A protein surface rich in carboxylates presents a problem of compensation: acidic side chains are well solvated, and a binder that covers them must replace the water it displaces with hydrogen bonds or opposite charges. The site considered here, on a DUF1232 domain-containing protein from Methanobacteriaceae, mixes such groups with neutral polar and hydrophobic ones, mostly on helices. The binder is a nanobody. Nothing here has been tested at the bench, and all structures and effects on binding are computed predictions.

Target sequence: MENQFKDFYDVLRENLDNYRGDYERFVDYGPDLYKLLSDLLNDQSLKSKYRLRICATLGYFVVPFDIIPEQIYGPHGYIDDIFLCSYVLNEVKEEIGIELLDEHWDGDEELENVLDVCYTSSKEILGDKTIEILNYVGFI

Starting nanobody: EVQLVESGGGVVQPGGSLRLSCVASRITIRLRFMAWYRQTPGNQRDWLATILPDGRTRYADSVKGRFTVSRDNAKNTVYLQMNSLRPEDTALYYCRDLVSGYWGQGTLVTVSS

A model of the two together, with the target as the first chain:
């Protein structure tokens, strides 16, 4: 009973809470975006294309924590993940509208604000790396 | 670090208007997602309006048609024009840069007869 693994949302949140340096606070939405993607996987109305893209994004986010548990990224390590989350969520939004996403959204902030600030800011920080990431996960 | 200073709050009668200002330093607001919120005692801060870097605006349903967000890039200032004010608009109003997450100190608006 006591040997349960921590929810990955809690891991992401704790890593941010324990970080002692300055960072752009749009990164704080990372755990909430992860949770939104995870909750969408359970929604039976999604097309298989989006399930694959969500799985790839969640896998990209999770794998470094499972393989190298001492690897502490800090908030700057979330930028790639936030880019992918917002990229896929914007695709889903453009296809089926914001309403389904809002039903699953647990964050304090207006979801369209979150998607726009996260996508735009992460893309600007990453620059040319965005194409490398999209190729790596098979989105282009 | 980002600093945001709101001003323009005050006491106004129902049906009146106020214009709030948020002067930013250490960022260029042209490149930012700037937003307005309000808070009543004992409650969460409620989102009201956002202005995006490309000039698009979004509004909460409770204020759509009555409030207008705008900016003056030369003055590095974001505005909230509030018209047709109601007693339920009484609150502390905050400006926020969504990229950095920093809040201003707030400016008080009181709508009463």
């Amino acid at each position: 009973m006591e040997n349960q693994f921590k929810d990955f949302y809690d891991v992401l949140r704790e890593n941010l809470d324990n970080y002692r340096g300055d960072y752009e606070r749009f990164v704080d939405y990372g755990p909430d975006l992860y949770k939104l993607l995870s909750d969408l996987l359970n929604d039976q109305s999604l097309k298989s294309k989006y399930r694959l893209r969500i799985c790839a994004t969640l896998g990209y986010f999770v794998v470094p924590f499972d393989i190298i548990p001492e690897q502490i990224y800090g908030p700057h390590g979330y930028i790639d993940d936030i880019f992918l989350c917002s990229y896929v969520l914007n695709e889903v939004k453009e296809e089926i509208g914001i309403e389904l996403l809002d039903e699953h959204w647990d964050g304090d902030e207006e979801l369209e604000n979150v998607l726009d600030v996260c996508y735009t800011s992460s893309k600007e920080i990453l620059g040319d790396k965005t194409i490398e990431i999209l190729n790596y996960v098979g989105f282009i | 670090e980002v600093q945001l200073v709101e001003s323009g709050g005050g006491v106004v009668q129902p049906g009146g208007s106020l214009r709030l200002s948020c002067v930013a330093s250490r960022i260029t607001i042209r490149l930012r997602f700037m937003a307005w919120y309000r808070q009543t005692p004992g409650n969460q801060r409620d989102w009201l309006a956002t202005i995006l870097p490309d000039g698009r605006t979004r509004y909460a349903d409770s204020v759509k048609g009555r409030f207008t967000v705008s900016r003056d890039n030369a003055k590095n200032t974001v505005y909230l024009q509030m018209n047709s004010l109601r007693p339920e608009d009484t609150a502390l109003y905050y400006c926020r840069d969504l990229v950095s997450g920093y809040w201003g100190q707030g400016t008080l608006v009181t709508v009463s007869s």

Residues are numbered sequentially along each chain, not by an antibody convention. At the outset, the nanobody's framework meets an acidic target loop: Y37 hydrogen-bonds to target E109, and W47 rests against target E110. R96 of CDR3 adds a salt bridge to E109. Along the adjoining target helix, CDR2 residues T50 and R58 hydrogen-bond to N113, R58 also pairs with D116, and F33 of CDR1 covers D116, V117 and T120. CDR3 lays L98 against target N113, while V99 and S100 make backbone hydrogen bonds in the region of target R25 and F26. This design is the first parent sequence, and a variant replaces the parent only by improving on it.

The first variant carries T50S, R58K and S100V, and the predicted effect is strongly negative. No reliable complex emerges, so an explanation must be inferred from the parent's contacts. Serine keeps the hydroxyl that T50 offers target N113 but lacks its methyl group. Lysine keeps the charge of R58 without the broad guanidinium that can serve target N113 and D116 together. Valine at 100 adds branching where the backbone bonds to target R25.

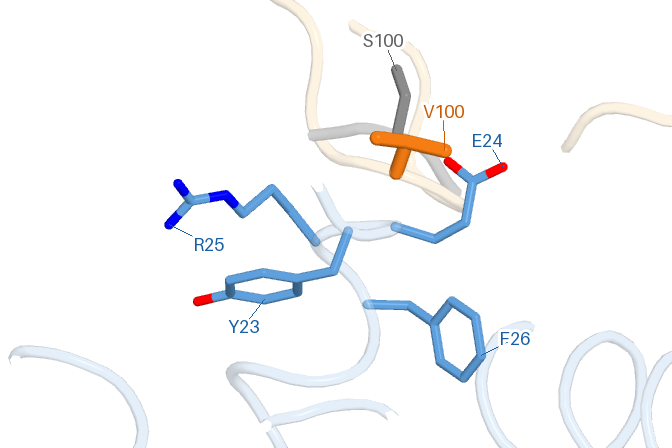
S100V laid onto the parent's pose near target E24, R25 and F26, with the old side chain gray, the new one orange and target residues blue. Only one of the repeated predictions is pictured each time, with dashes for its possible hydrogen bonds; some don't hold up in repeat predictions, and the text doesn't count them.

With R30S, L52Y and G101T, the modelled interaction gets stronger. In CDR2, L52 only grazes target D116, whereas Y52 lies against it and forms a hydrogen bond, a natural role for a phenol beside a carboxylate. R58 trades its salt bridge to D116 for bridges to target E110 and E112. In CDR3, the L98 backbone gains a hydrogen bond to target Y29, while V99 loses its contact with target E24 and its backbone bond to R25. T101 brushes target R25 and D28, and position 30 makes no lasting contact in either form. Tyrosine offers the clearest explanation, though it is not tested alone. All three mutations enter the parent sequence.

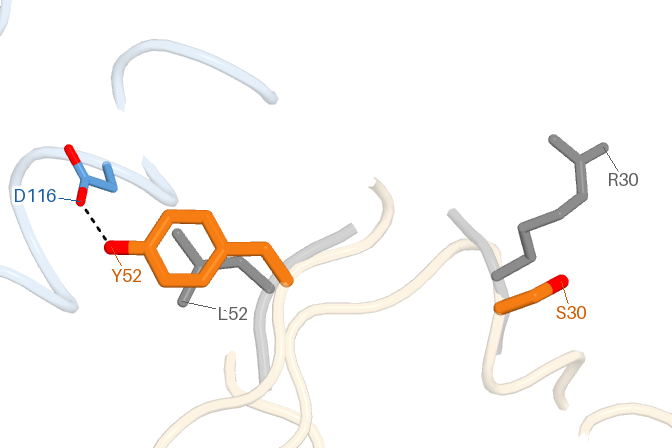
L52Y and R30S, shown with target D116.

Combining F33Y, Y52F and L98H makes the modelled interaction much weaker, and the binding mode becomes uncertain. Phenylalanine at 52 cannot donate a hydrogen bond to target D116. Meanwhile, a hydroxyl is added to the ring that covers target V117, and a polar imidazole replaces the leucine against target N113. Polarity may simply be in the wrong places.

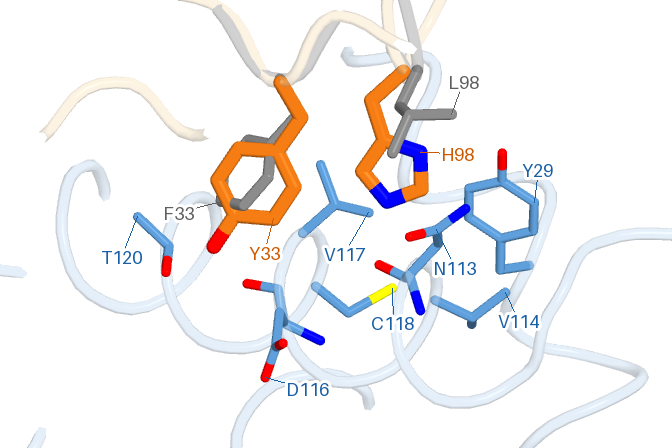
L98H and F33Y laid onto the parent's pose, with target Y29, N113, D116, V117 and T120.

The CDR1 pair I29V and L31K has a large negative predicted effect. Neither original residue touches the target consistently, and the variant has no dependable pose, so contacts do not explain the result. A change in the loop's own conformation is one possibility.

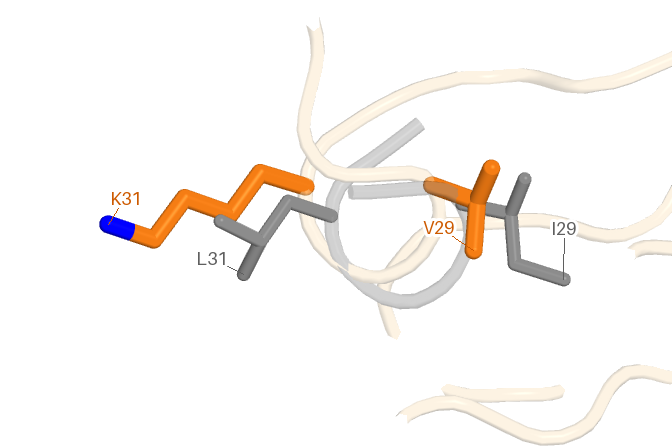
L31K and I29V, with no target residue close enough to be drawn.

When I29V accompanies the reversions Y52L and T101G, the modelled interaction gets weaker. Here a pose survives, with V29 still away from the target. Leucine at 52 gives up the hydrogen bond and close fit to target D116. R58 returns to D116 and releases target E110, the L98 backbone lets go of target Y29, and V99 recovers its backbone bond to target R25. This reversal suggests that Y52, T101 or both sustain the newer arrangement, which S30 does not preserve here.

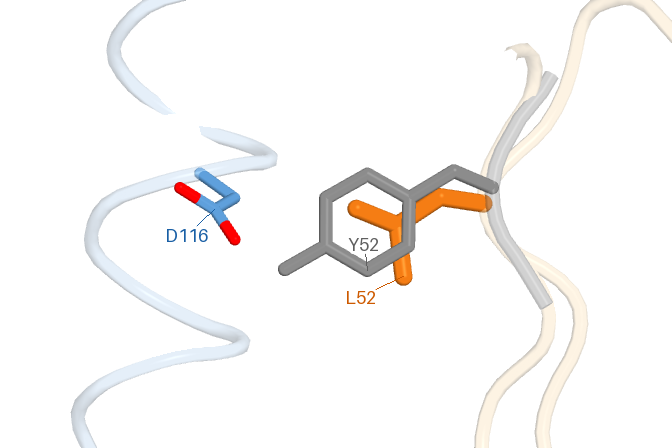
Y52L beside target D116.

For F33D, R58V and L98I, the predicted effect is sharply negative, with no well-defined complex. Aspartate at 33 would replace an aromatic cover with a negative charge beside target D116. Valine at 58 can neither pair with target E110 and E112 nor hydrogen-bond to N113 through its side chain. Isoleucine moves the branch point of the residue against target N113. Any of these could contribute.

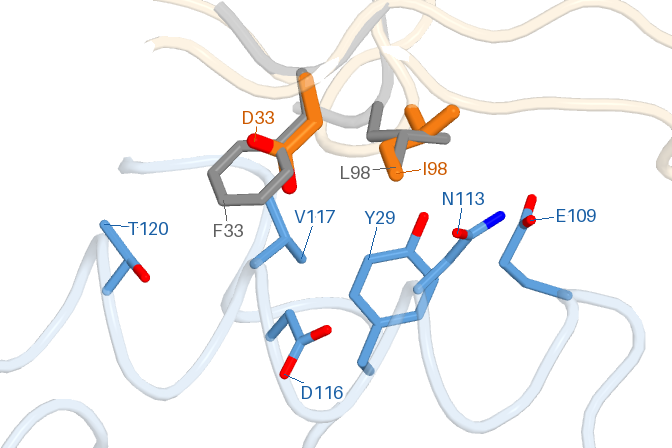
L98I and F33D overlaid on the parent's pose, with target Y29, N113, D116, V117 and T120.

A variant with F33S, Y52K and L98I also interacts far more weakly in the model, and cannot be placed with confidence. Serine is too small to span target D116, V117 and T120. Lysine at 52 could in principle pair with D116, but a flexible amine lacks tyrosine's flat packing surface. Whatever the added charge offers, it does not offset the combined changes.

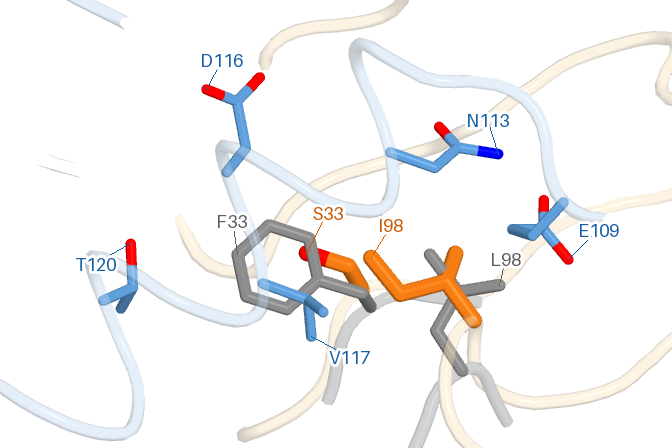
L98I and F33S on the parent's pose, with target N113, D116, V117 and T120.

F33Y, R58K and L98A together have a strongly negative predicted effect and leave the pose unresolved. The first two look conservative, yet one may bury a hydroxyl near target V117 and the other offers fewer hydrogen-bonding directions among target E110, E112 and N113. Alanine retains the backbone that bonds to target Y29 but removes most of the side chain lying against N113.

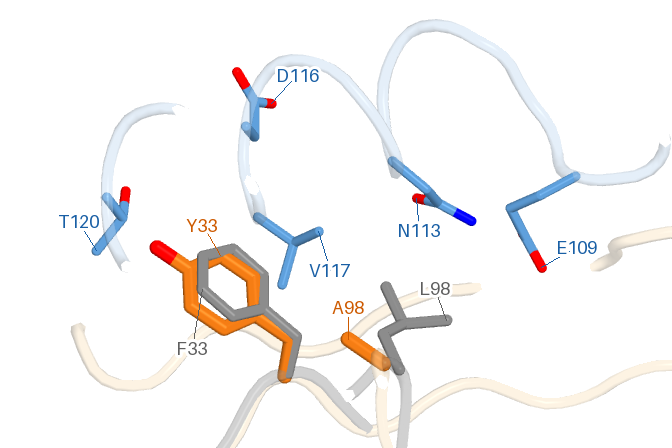
F33Y and L98A superimposed on the parent's pose, with target N113, D116, V117 and T120.

The modelled interaction weakens greatly with T50R, Y52L and T101A, and no convincing pose remains. Arginine might seem suited to an acidic site, but T50 makes a short-range hydrogen bond to neutral target N113, where a long side chain may not fit. The variant also gives up the tyrosine bond to target D116 and trims the residue near target R25.

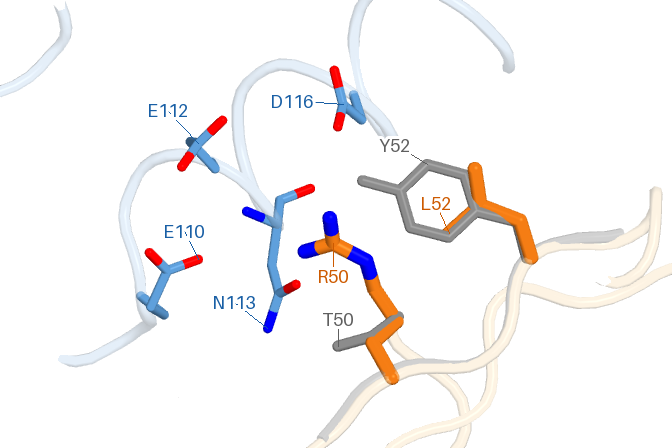
T50R and Y52L laid onto the parent's pose, with target E110, E112, N113 and D116.

Pairing Y52H with T101G gives a large negative predicted effect, without a trustworthy complex. Histidine is aromatic and can donate a hydrogen bond, but it is shorter than tyrosine and may not reach target D116. Glycine removes the light contact of T101 with target R25 and D28 and probably loosens CDR3.

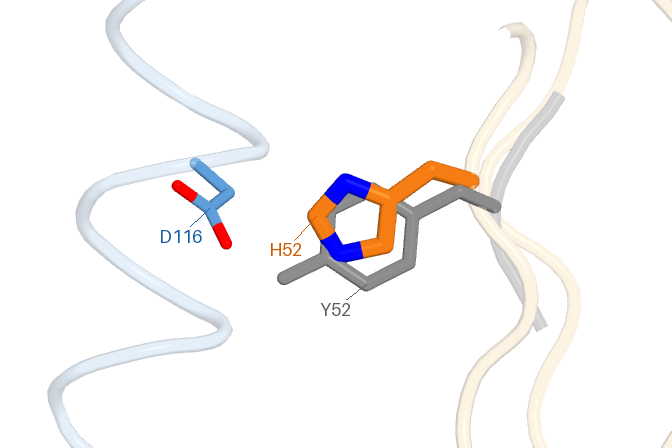
Y52H next to target D116.

With F33M, T50E and V99I, the modelled interaction is much weaker and its geometry uncertain. Glutamate at 50 would bring a carboxylate to target N113, which is flanked by acidic residues, so repulsion is plausible. Methionine keeps position 33 hydrophobic but lacks a flat face. Isoleucine enlarges a residue that only skims target R25, F26, V117 and S121.

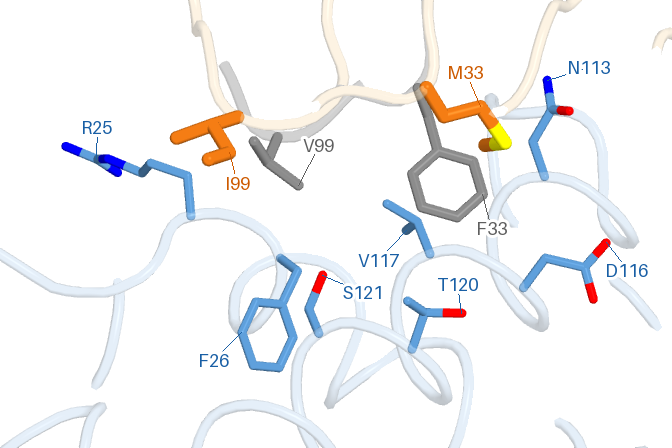
V99I and F33M placed on the parent's pose, with target R25, F26, D116, V117, T120 and S121.

The predicted effect of P53T with T101G is heavily negative, and again no pose is well supported. P53 has no persistent target contact, but proline restricts the backbone and may help orient the adjacent Y52. With glycine at 101, both CDR2 and CDR3 could become more mobile, although the contacts alone do not account for so large a loss.

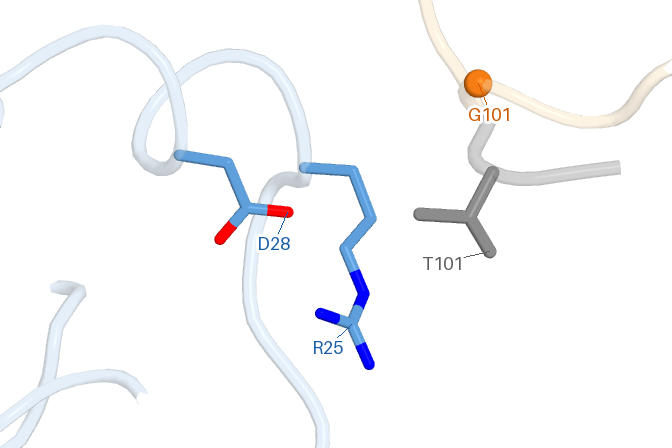
T101G on the parent's pose, near target R25 and D28.

R58H and L98V weaken the modelled interaction severely, leaving no clear binding mode. Histidine is short and mostly uncharged at neutral pH, a poor substitute for an arginine bridging target E110 and E112. Valine remains hydrophobic but may fall short of target N113, against which L98 rests.

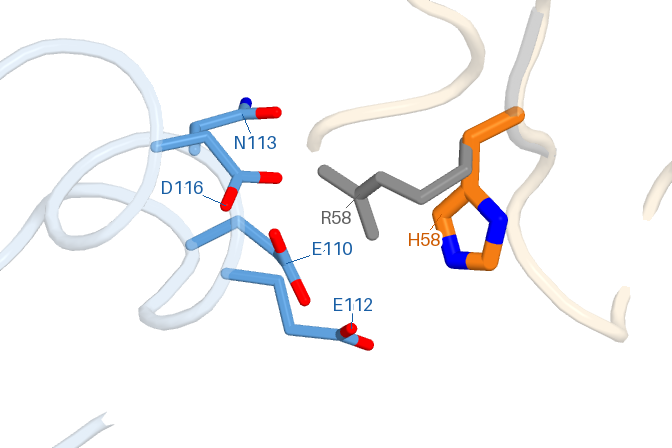
R58H overlaid on the parent's pose, with target E110, E112, N113 and D116.

For L31K with R32T, the predicted effect is positive. Neither CDR1 position holds a lasting target contact before or after, and the pair moves a positive charge along by one residue without altering the net charge. The contact gained lies in CDR3, where T101 settles against target Y29, so any benefit appears indirect. L31K also occurs in the much poorer variant with I29V, which suggests that its effect depends on its neighbours. Both mutations join the parent sequence.

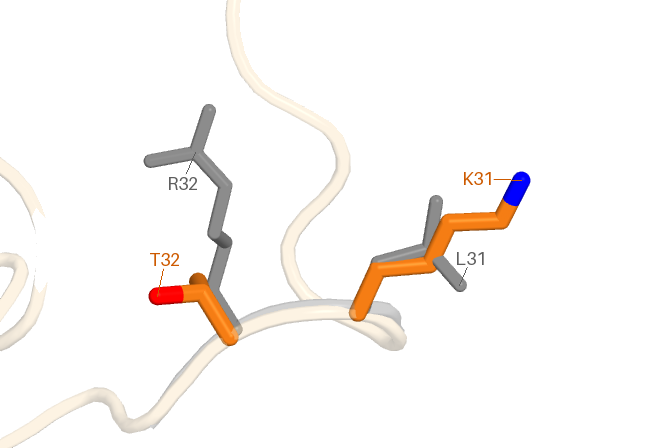
L31K and R32T, with no target residue within drawing range.

Against this parent, Y52Q and T101G make the modelled interaction far weaker, and the complex is no longer well defined. Glutamine can donate a hydrogen bond but has no rigid ring to lay against target D116. Glycine deletes a side chain that now nestles against target R25 and Y29.

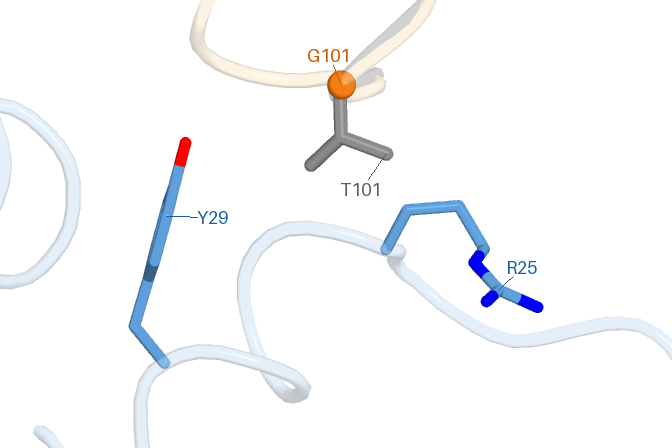
T101G laid onto the parent's pose beside target R25 and Y29.

A large negative predicted effect follows from F33S with R58N, which yields no reliable pose. Both mutations shrink central residues. Serine would uncover target V117 and T120, and asparagine, though able to hydrogen-bond, has neither the charge nor the length to bridge target E110 and E112.

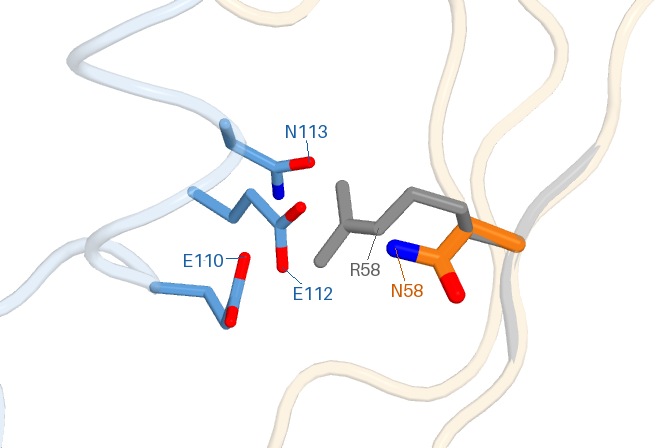
R58N on the parent's pose, with target E110, E112 and N113.

With K31L, Y52F and R56K, the modelled interaction again becomes much weaker and the pose doubtful. Of the original residues, only Y52 is in steady contact with the target, and phenylalanine removes precisely the hydroxyl suited to target D116. That is the simplest reading, but indirect effects from positions 31 and 56 cannot be excluded.

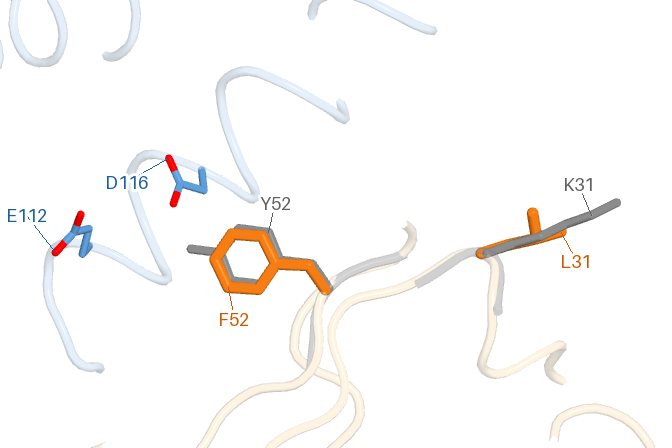
Y52F and K31L superimposed on the parent's pose, with target E112 and D116.

T50W and S100A produce a strongly negative predicted effect, with no credible placement of the nanobody. An indole in place of the small threonine would probably crowd target N113 and disrupt the hydrogen bond there. S100 touches target R25 only lightly, making alanine the less obvious cause, though the two are not separated.

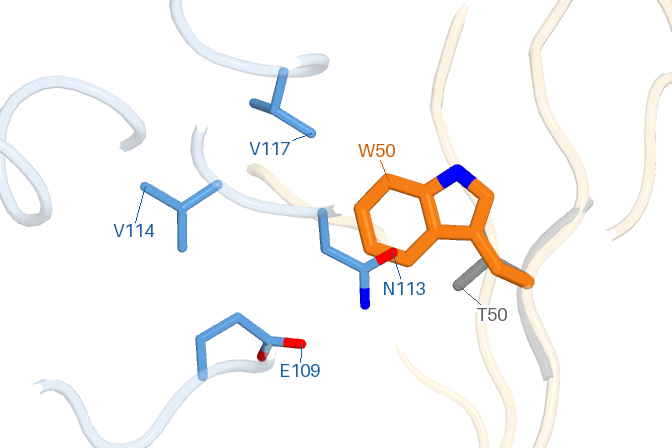
T50W laid onto the parent's pose, with target E109, N113, V114 and V117.

The best design overall carries R30S, L31K, R32T, L52Y and G101T. Its modelled interaction is far stronger than that of the starting nanobody, and its interface is predicted with confidence.

Final nanobody: EVQLVESGGGVVQPGGSLRLSCVASRITISKTFMAWYRQTPGNQRDWLATIYPDGRTRYADSVKGRFTVSRDNAKNTVYLQMNSLRPEDTALYYCRDLVSTYWGQGTLVTVSS

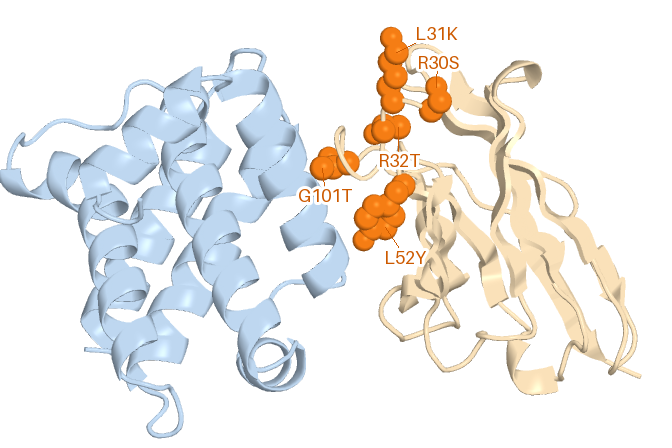
The whole final complex, with the target pale blue, the binder pale orange and side chains that differ from the start as orange spheres.

The predictions favor a binder that gives each target carboxylate a partner of suitable reach: Y37 and R96 for target E109, R58 for target E110 and E112, and a tyrosine at 52 for target D116, with W47 resting against E110. Of these, Y37, W47 and R96 are never varied. Around the polar contacts, the preferred side chains are a compact threonine at 50 for target N113, a phenylalanine at 33 over target D116, V117 and T120, and a leucine at 98 against target N113 and V117. CDR3 completes the interface with backbone bonds from L98 and V99 to target Y29 and F26, and with T101 against target R25 and Y29.

The predictions argue against acidic residues at binder positions 33 and 50, bulk at 50, shorter residues at 58 and 98, loss of the phenol at 52, and glycine at 101. Because every variant combines mutations, these preferences are inferred from patterns. Even chemically similar replacements fare poorly in the combinations tried, and loop residues that do not touch the target can shift the modelled interaction in either direction.